Design review of a nanobody against a TonB C-terminal domain-containing protein

The target is a TonB C-terminal domain-containing protein from Sphingomonas kyeonggiensis.

Target sequence: MRWLLPIALLAAPAASVAAVPHRYAVILAVTVDAEGRLVEVKLSKVIDAESGSTDAVDVPVPPQWMDAARAWLAKRDQPHEAKTYFTYAFYDPARPSEVLTGKQ

Starting nanobody, numbered sequentially: EVQLVESGGGLVQPGGSLRLSCTTSTSISGPPVMGWYRQAPGKQRELVASIAPGGFQEYADSMKGRFTISRDNARNTVFLEMNNLTTEDTAVYYCNAMLLGSPFNWGSYWGQGTQVTVSS

Co-folded model of the target and the binder:
Amino acid sequence: MRWLLPIALLAAPAASVAAVPHRYAVILAVTVDAEGRLVEVKLSKVIDAESGSTDAVDVPVPPQWMDAARAWLAKRDQPHEAKTYFTYAFYDPARPSEVLTGKQ
Amino acid sequence: EVQLVESGGGLVQPGGSLRLSCTTSTSISGPPVMGWYRQAPGKQRELVASIAPGGFQEYADSMKGRFTISRDNARNTVFLEMNNLTTEDTAVYYCNAMLLGSPFNWGSYWGQGTQVTVSS
């Protein structure tokens, strides 16, 4: 019995079955300049939003989610003063490129 | 200290409706994420619905559009409209507020709960 396809074992997609949907809140430190342009967006804290607790959890946030978060922030009205402020958006590992927010 | 006061629970027949309310009794330094959770006897507390300050809503899959969360920011109140209730909705319902927008005031606060009983 020869099931040993080395390439298939290296890419065992069955072990990565669609991640269980779960909502985390990713707290972001947003730095803007005096003209309201984004200077920097840093991850500050991740919490388990489904738990109702604000305790930090050690859940990695993928780069594509951070890229989506920067794009989302670039489309928002920003304060027109140089400052760092905090905001958040929701992250679901089953939808790792989607920043889940409410409409303003 | 943030205090949450739930109301609107009670006894209702299957197929009936209830509206739960939760009001913060104290000013808080930023708009919270508000949520409703429930705990049936012998089960773990589970998310029912939540609503972020910007209006983003989340519902547990099992609610299937029967429940609607809403908020009245002017009154610091969140509501849960529950329709087409079944006996499996019988639980204590808890309000939760999470403050996430300021590192000086990150915190989670729970109400005491309100009993919902669905029985013929």

All structures and binding outcomes here are computed, and none has been tested experimentally.

Trial 1 pairs G54Y in CDR2 with L100F in CDR3, and the variant is dropped, predicted to bind far worse than the starting design, which remains the incumbent. Binder Gly54 grazes target Gly102 and Lys103, while binder Leu100 rests against target Ile47 and Tyr88. Either new ring could crowd its site, but the variant cannot be placed reliably.

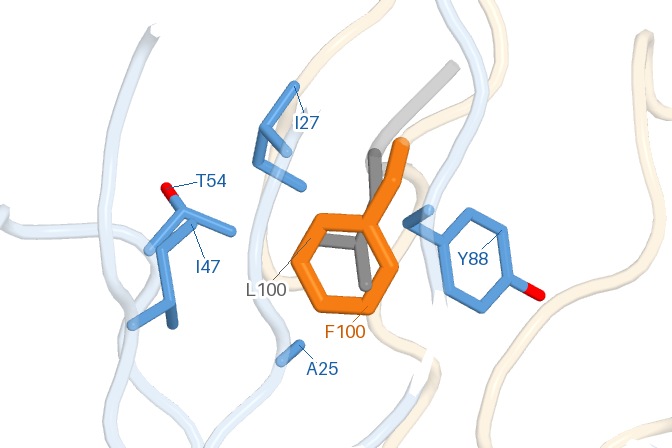
L100F near target Ile47 and Tyr88, with the old side chain gray, the new one orange and target residues blue. In every panel, a dashed line is a polar contact in that particular model; some don't hold up in repeat predictions, and the text doesn't count them.

Trial 2 combines P53V in CDR2 with N96Y in CDR3, and its predicted affinity trails the incumbent's. Binder Pro53 only brushes target Tyr88, whereas binder Asn96 hydrogen-bonds to the backbone of target Gly52. Losing that bond is a plausible cost, though the variant's binding mode is unresolved.

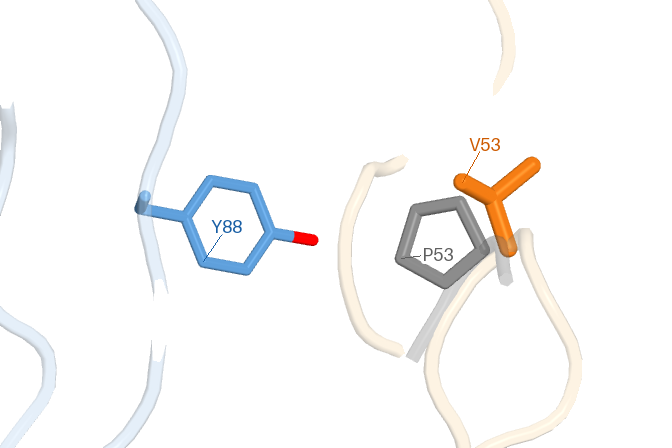
P53V beside target Tyr88, overlaid on the earlier pose.

Trial 3 makes G101D in CDR3, and modeled target engagement is greatly reduced. Binder Gly101 has only a glancing contact with target Phe86, and no dependable complex emerges with aspartate. Contacts explain little here; the loop may need glycine's backbone freedom.

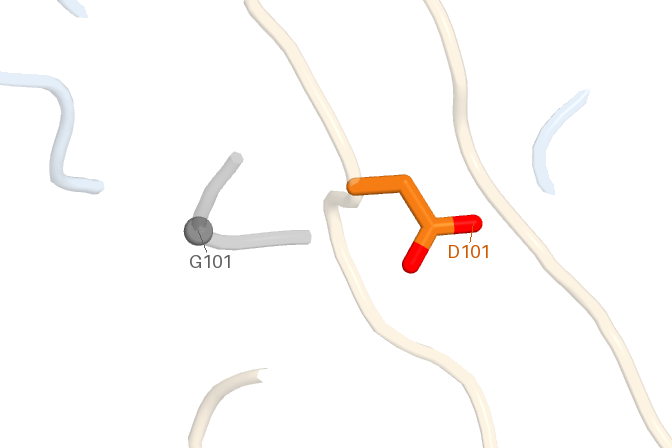
G101D overlaid on the earlier pose, with no target residue close enough to draw.

Trial 4 introduces G55S in CDR2 and P103G in CDR3, which sharply decrease expected affinity. Binder Gly55 skims target Gly102 and Lys103, and binder Pro103 lies against target Phe86. Removing proline could cost both that contact and loop rigidity, but the new geometry is uncertain.

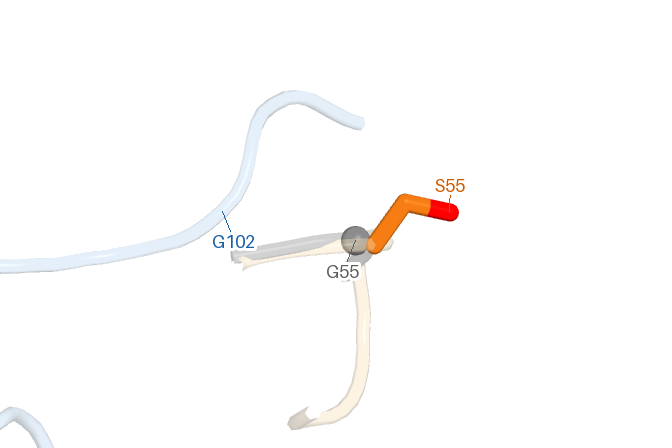
G55S beside target Gly102, overlaid on the earlier pose.

In trial 5, V33A in CDR1 is estimated to diminish binding greatly. Binder Val33 leans on target Tyr88. Alanine probably reaches that ring less well, although the variant has no trustworthy placement to confirm this.

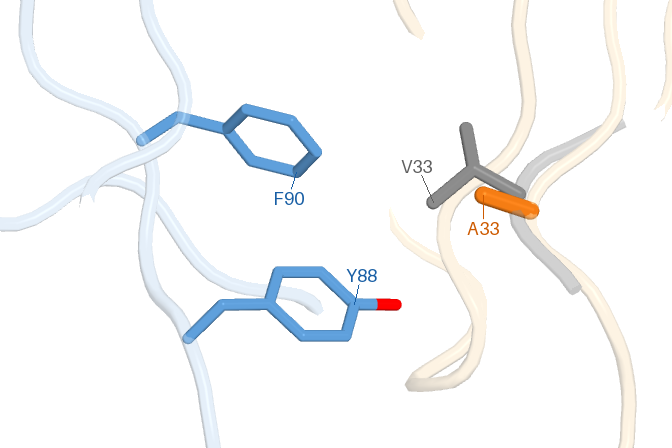
V33A near target Tyr88 and Phe90, overlaid on the earlier pose.

Trial 6, with S50D and E58Q in CDR2, is dropped for weaker predicted binding. Binder position 50 trades a hydrogen bond to target Arg23 for a salt bridge. Binder position 58 still touches that arginine but loses its own salt bridge, along with a like-charge approach to target Glu50. Elsewhere, binder Asn96 loses its bond to target Gly52, and binder Ser108 its contact with target Ser53. Relocating the charge may unsettle the hold on that loop.

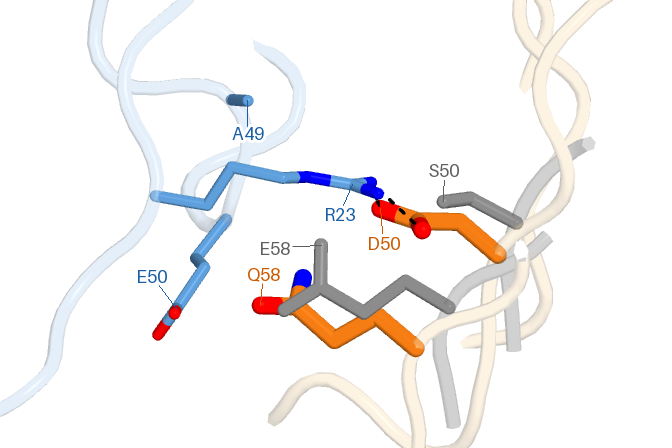
S50D and E58Q with target Arg23, Ala49 and Glu50.

Trial 7 makes N96T and W106F in CDR3, and its computed affinity falls far below the incumbent's. Binder Trp106 spans target Ile27, Lys45 and Phe86. A smaller ring may cover less of that surface, and threonine may miss asparagine's bond to target Gly52, but no reliable structure separates these explanations.

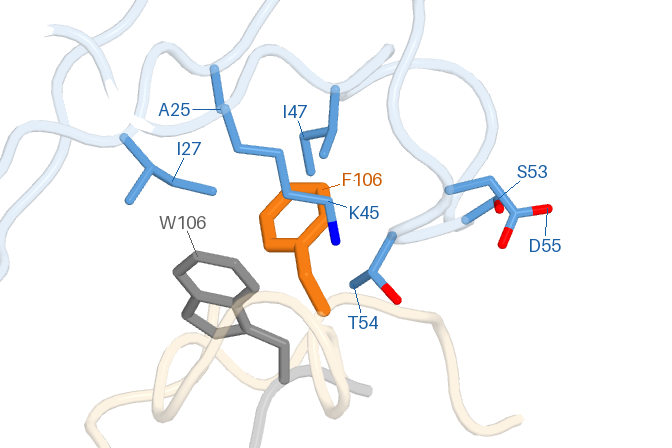
W106F near target Ile27, Lys45 and Ile47, overlaid on the earlier pose.

Trial 8 joins N96V and G107K in CDR3, with much reduced predicted engagement. Valine cannot supply the side-chain hydrogen bond to target Gly52, and lysine adds bulk where binder Gly107 just reaches target Thr54. Either could matter, and the complex is poorly defined.

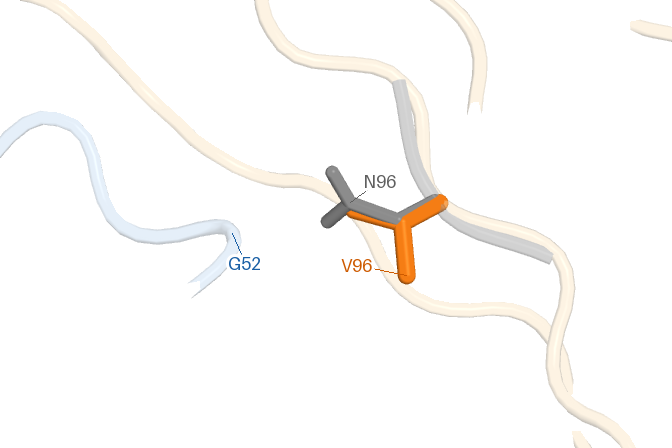
N96V beside target Gly52, overlaid on the earlier pose.

In trial 9, G54D in CDR2 increases predicted affinity and is carried forward. Where glycine only grazed the target, binder Asp54 sits against target Thr101 and hydrogen-bonds to the backbone of target Gly102. A short polar side chain seems well suited to this accessible stretch of backbone.

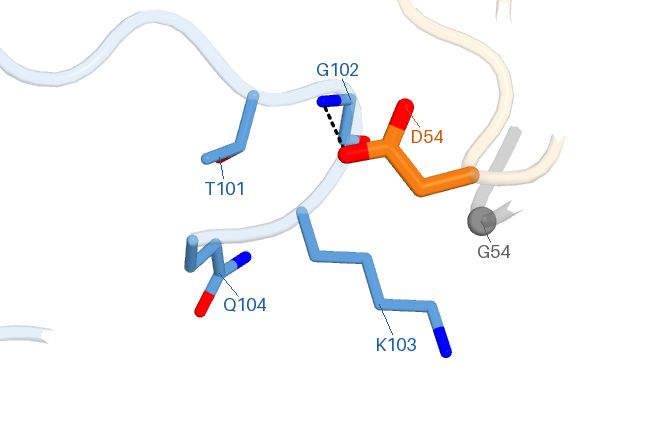
G54D with target Thr101, Gly102 and Lys103.

In trial 10, P32I in CDR1 and S102Y in CDR3 are estimated to boost binding, and both join the incumbent. Binder position 32 makes no steady contact before or after. Binder Tyr102, unlike the serine, covers target Ile27, Lys45 and Phe86 and hydrogen-bonds to the lysine, a natural use of a ring tipped with a hydroxyl.

The pose also shifts. Binder Pro31 meets target Tyr88, binder Val33 moves from that ring to target Phe90, and binder Asp54 exchanges its bond to target Gly102 for simple contact. Tyrosine is the visible contributor, but P32I may help by reshaping CDR1.

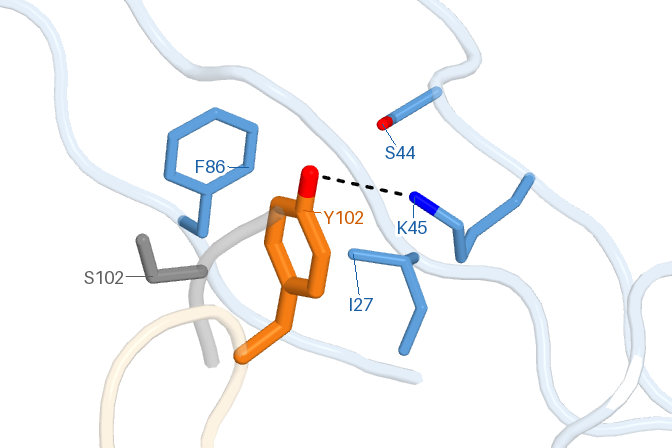
S102Y with target Ile27, Lys45 and Phe86.

Trial 11, the A52F variant in CDR2, is dropped, with far worse modeled binding. Binder Ala52 fits against target His22 and Phe90; phenylalanine meets target Tyr88 and Phe90 in a displaced pose. Binder Phe56 loses its contact with target His22, binder Glu58 its bond to that residue's backbone, and binder Leu47 its contact with target Glu50. The ring appears too large for the site.

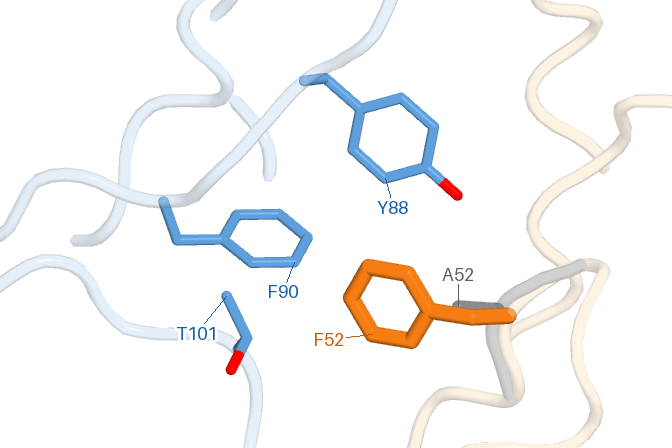
A52F with target Tyr88, Phe90 and Thr101, the old binder overlaid on the new pose.

Trial 12 combines A52F with F104G in CDR3, and expected affinity lags far behind the incumbent's. Binder Phe104 has no persistent target contact, and the variant finds no convincing pose. Removing that ring does not offset the presumed crowding at binder position 52.

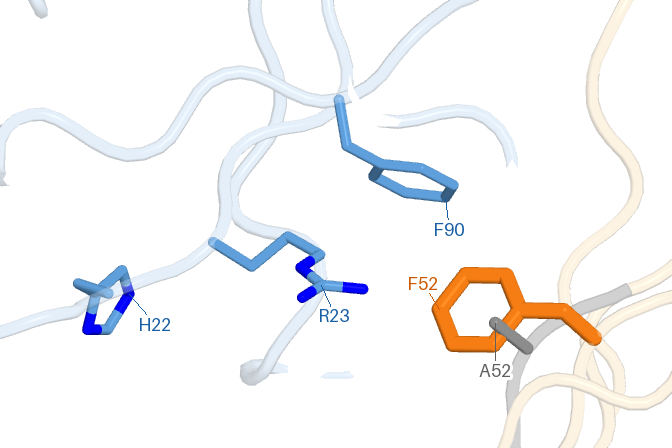
A52F with target His22, Arg23 and Phe90.

Trial 13 makes Y102P and S108Y in CDR3, and computed engagement drops steeply. Proline removes the ring covering target Ile27, Lys45 and Phe86. Tyrosine replaces a small serine that bonds to target Gly52 and Thr54 and nestles against target Ser53. Both changes could hurt, but the resulting arrangement is unclear.

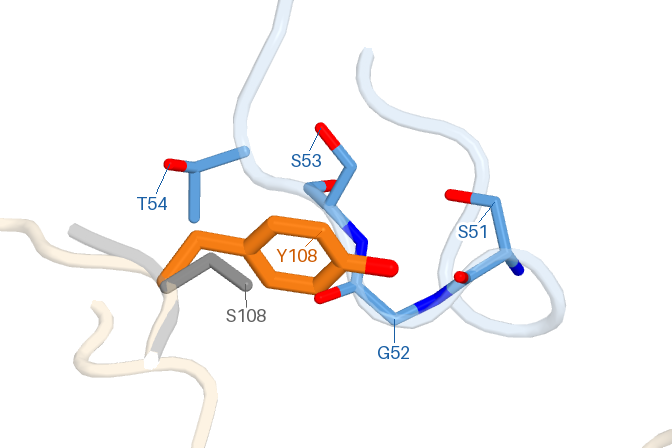
S108Y beside target Ser51 through Thr54, overlaid on the earlier pose.

In trial 14, G107Y in CDR3 greatly decreases predicted affinity. Binder Gly107 scarcely meets target Thr54, and the variant cannot be positioned with confidence. So slight a contact does not explain the loss, which may reflect loop shape.

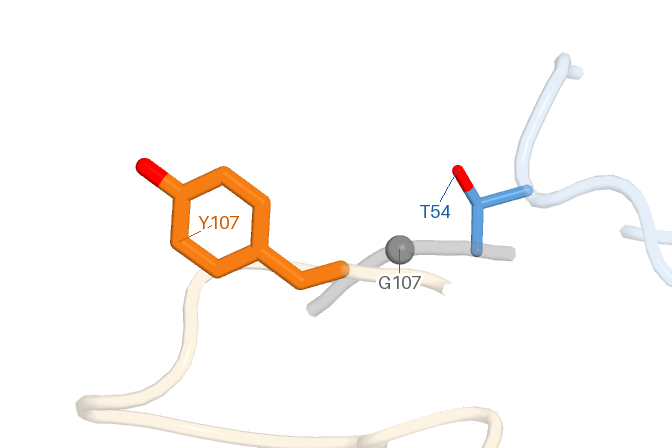
G107Y beside target Thr54.

In trial 15, P53S and E58N in CDR2 are estimated to strengthen binding, and both are kept. Binder position 53 gives up contact with target Phe90 and only brushes target Tyr88. The incumbent's Glu58 lies against target Pro21 and His22, bonding to the latter's backbone, whereas Asn58 hydrogen-bonds to target Arg23 and Glu50. A neutral amide can both accept and donate, which may suit these opposite charges.

Binder Asp54 also regains its bond to target Gly102, binder Phe56 leaves target His22 for Arg23 and Phe90, and binder Leu100 loses target Ala25. Neither substitution is tested alone, so the credit belongs to the pair.

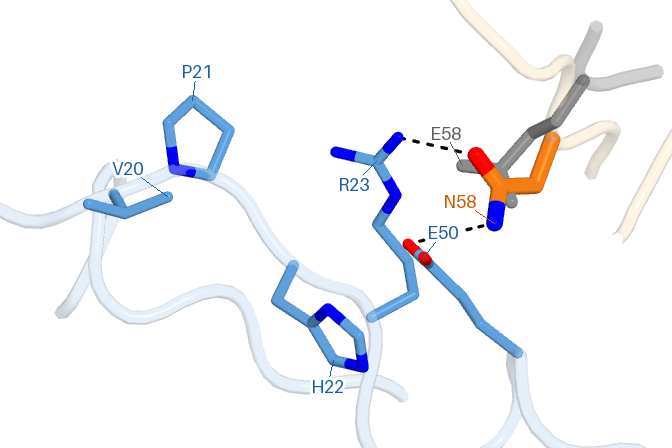
E58N with target Pro21, His22, Arg23 and Glu50.

Trial 16, with N96D and L99I in CDR3, is dropped, predicted to bind far worse. Binder Leu99 is marginal to target Thr54. Aspartate keeps the size of binder Asn96 but cannot donate a hydrogen bond to target Gly52, a possible cause that the ill-defined complex cannot confirm.

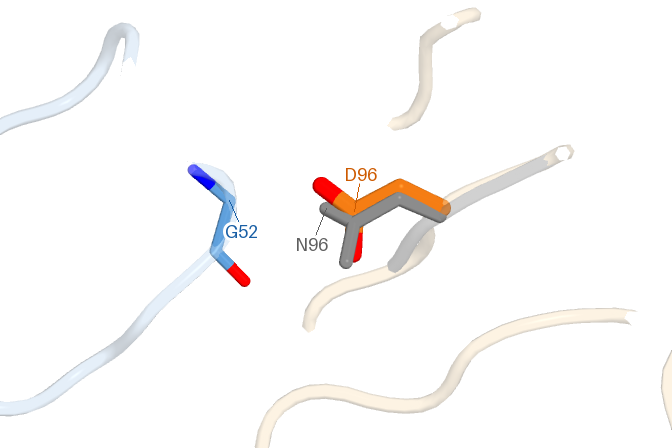
N96D beside target Gly52, overlaid on the earlier pose.

Trial 17 tests G107K alone, and its modeled affinity falls far short of the incumbent's. Lysine, like glycine, only grazes target Thr54, but the pose moves. Binder Val33 and Ala52 gain contact with target Tyr88, while binder Tyr37 and Asn58 lose hydrogen bonds to target Glu50 and binder Phe56 leaves target Arg23. Together with G107Y, this suggests that a large side chain here disturbs how the nanobody sits.

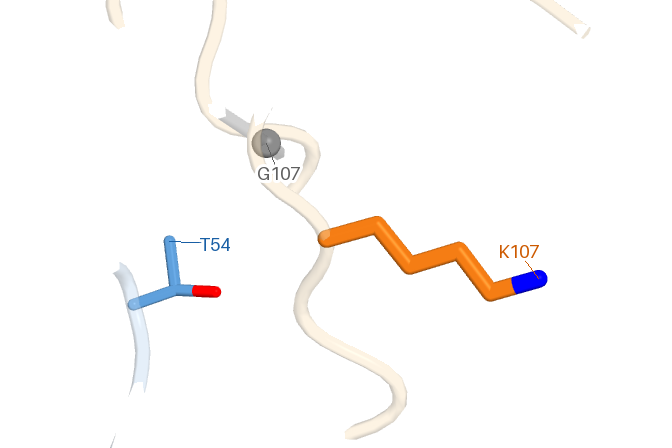
G107K beside target Thr54.

The best design comes from trial 15 and carries P32I, P53S, G54D, E58N and S102Y. It is predicted to bind far better than the start, with a confidently modeled interface.

Final sequence: EVQLVESGGGLVQPGGSLRLSCTTSTSISGPIVMGWYRQAPGKQRELVASIASDGFQNYADSMKGRFTISRDNARNTVFLEMNNLTTEDTAVYYCNAMLLGYPFNWGSYWGQGTQVTVSS

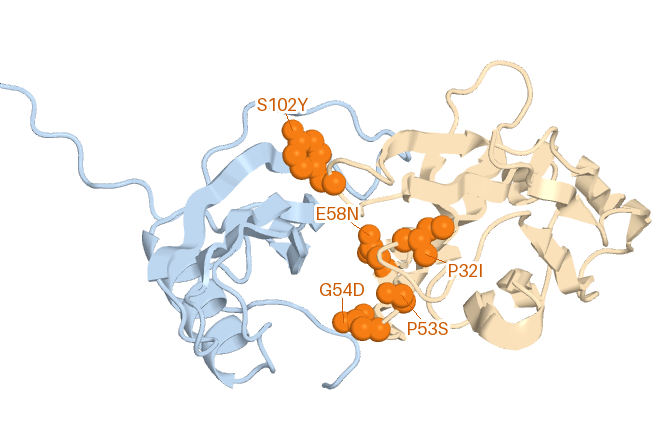
The final complex, with the target pale blue, the binder pale orange and side chains that differ from the start as orange spheres.

The predictions favor a binder that covers the target's strands with nonpolar and aromatic side chains. Binder Tyr102 and Trp106 share target Ile27 and Lys45, binder Pro103 meets target Phe86, and binder Leu100 spans target Ile47 and Tyr88. Binder Pro31 adds to the cover of target Tyr88, while binder Val33, Ala52 and Phe56 surround target Phe90.

Around the target's loops, they favor hydrogen bonding. Binder Tyr37, Asn96 and Ser108 all bond to the backbone of target Gly52, supported by binder Met98 and Trp110. A short acceptor at binder position 54 reaches target Gly102, and asparagine at 58, introduced with serine at 53, links target Arg23 and Glu50.

On the binder, the predictions disfavor bulk at positions 52 and 107, aspartate at 101 and shortening Val33 to alanine. Replacing Asn96 or moving the negative charge from 58 to 50 also looks unfavorable, though that evidence comes only from paired substitutions.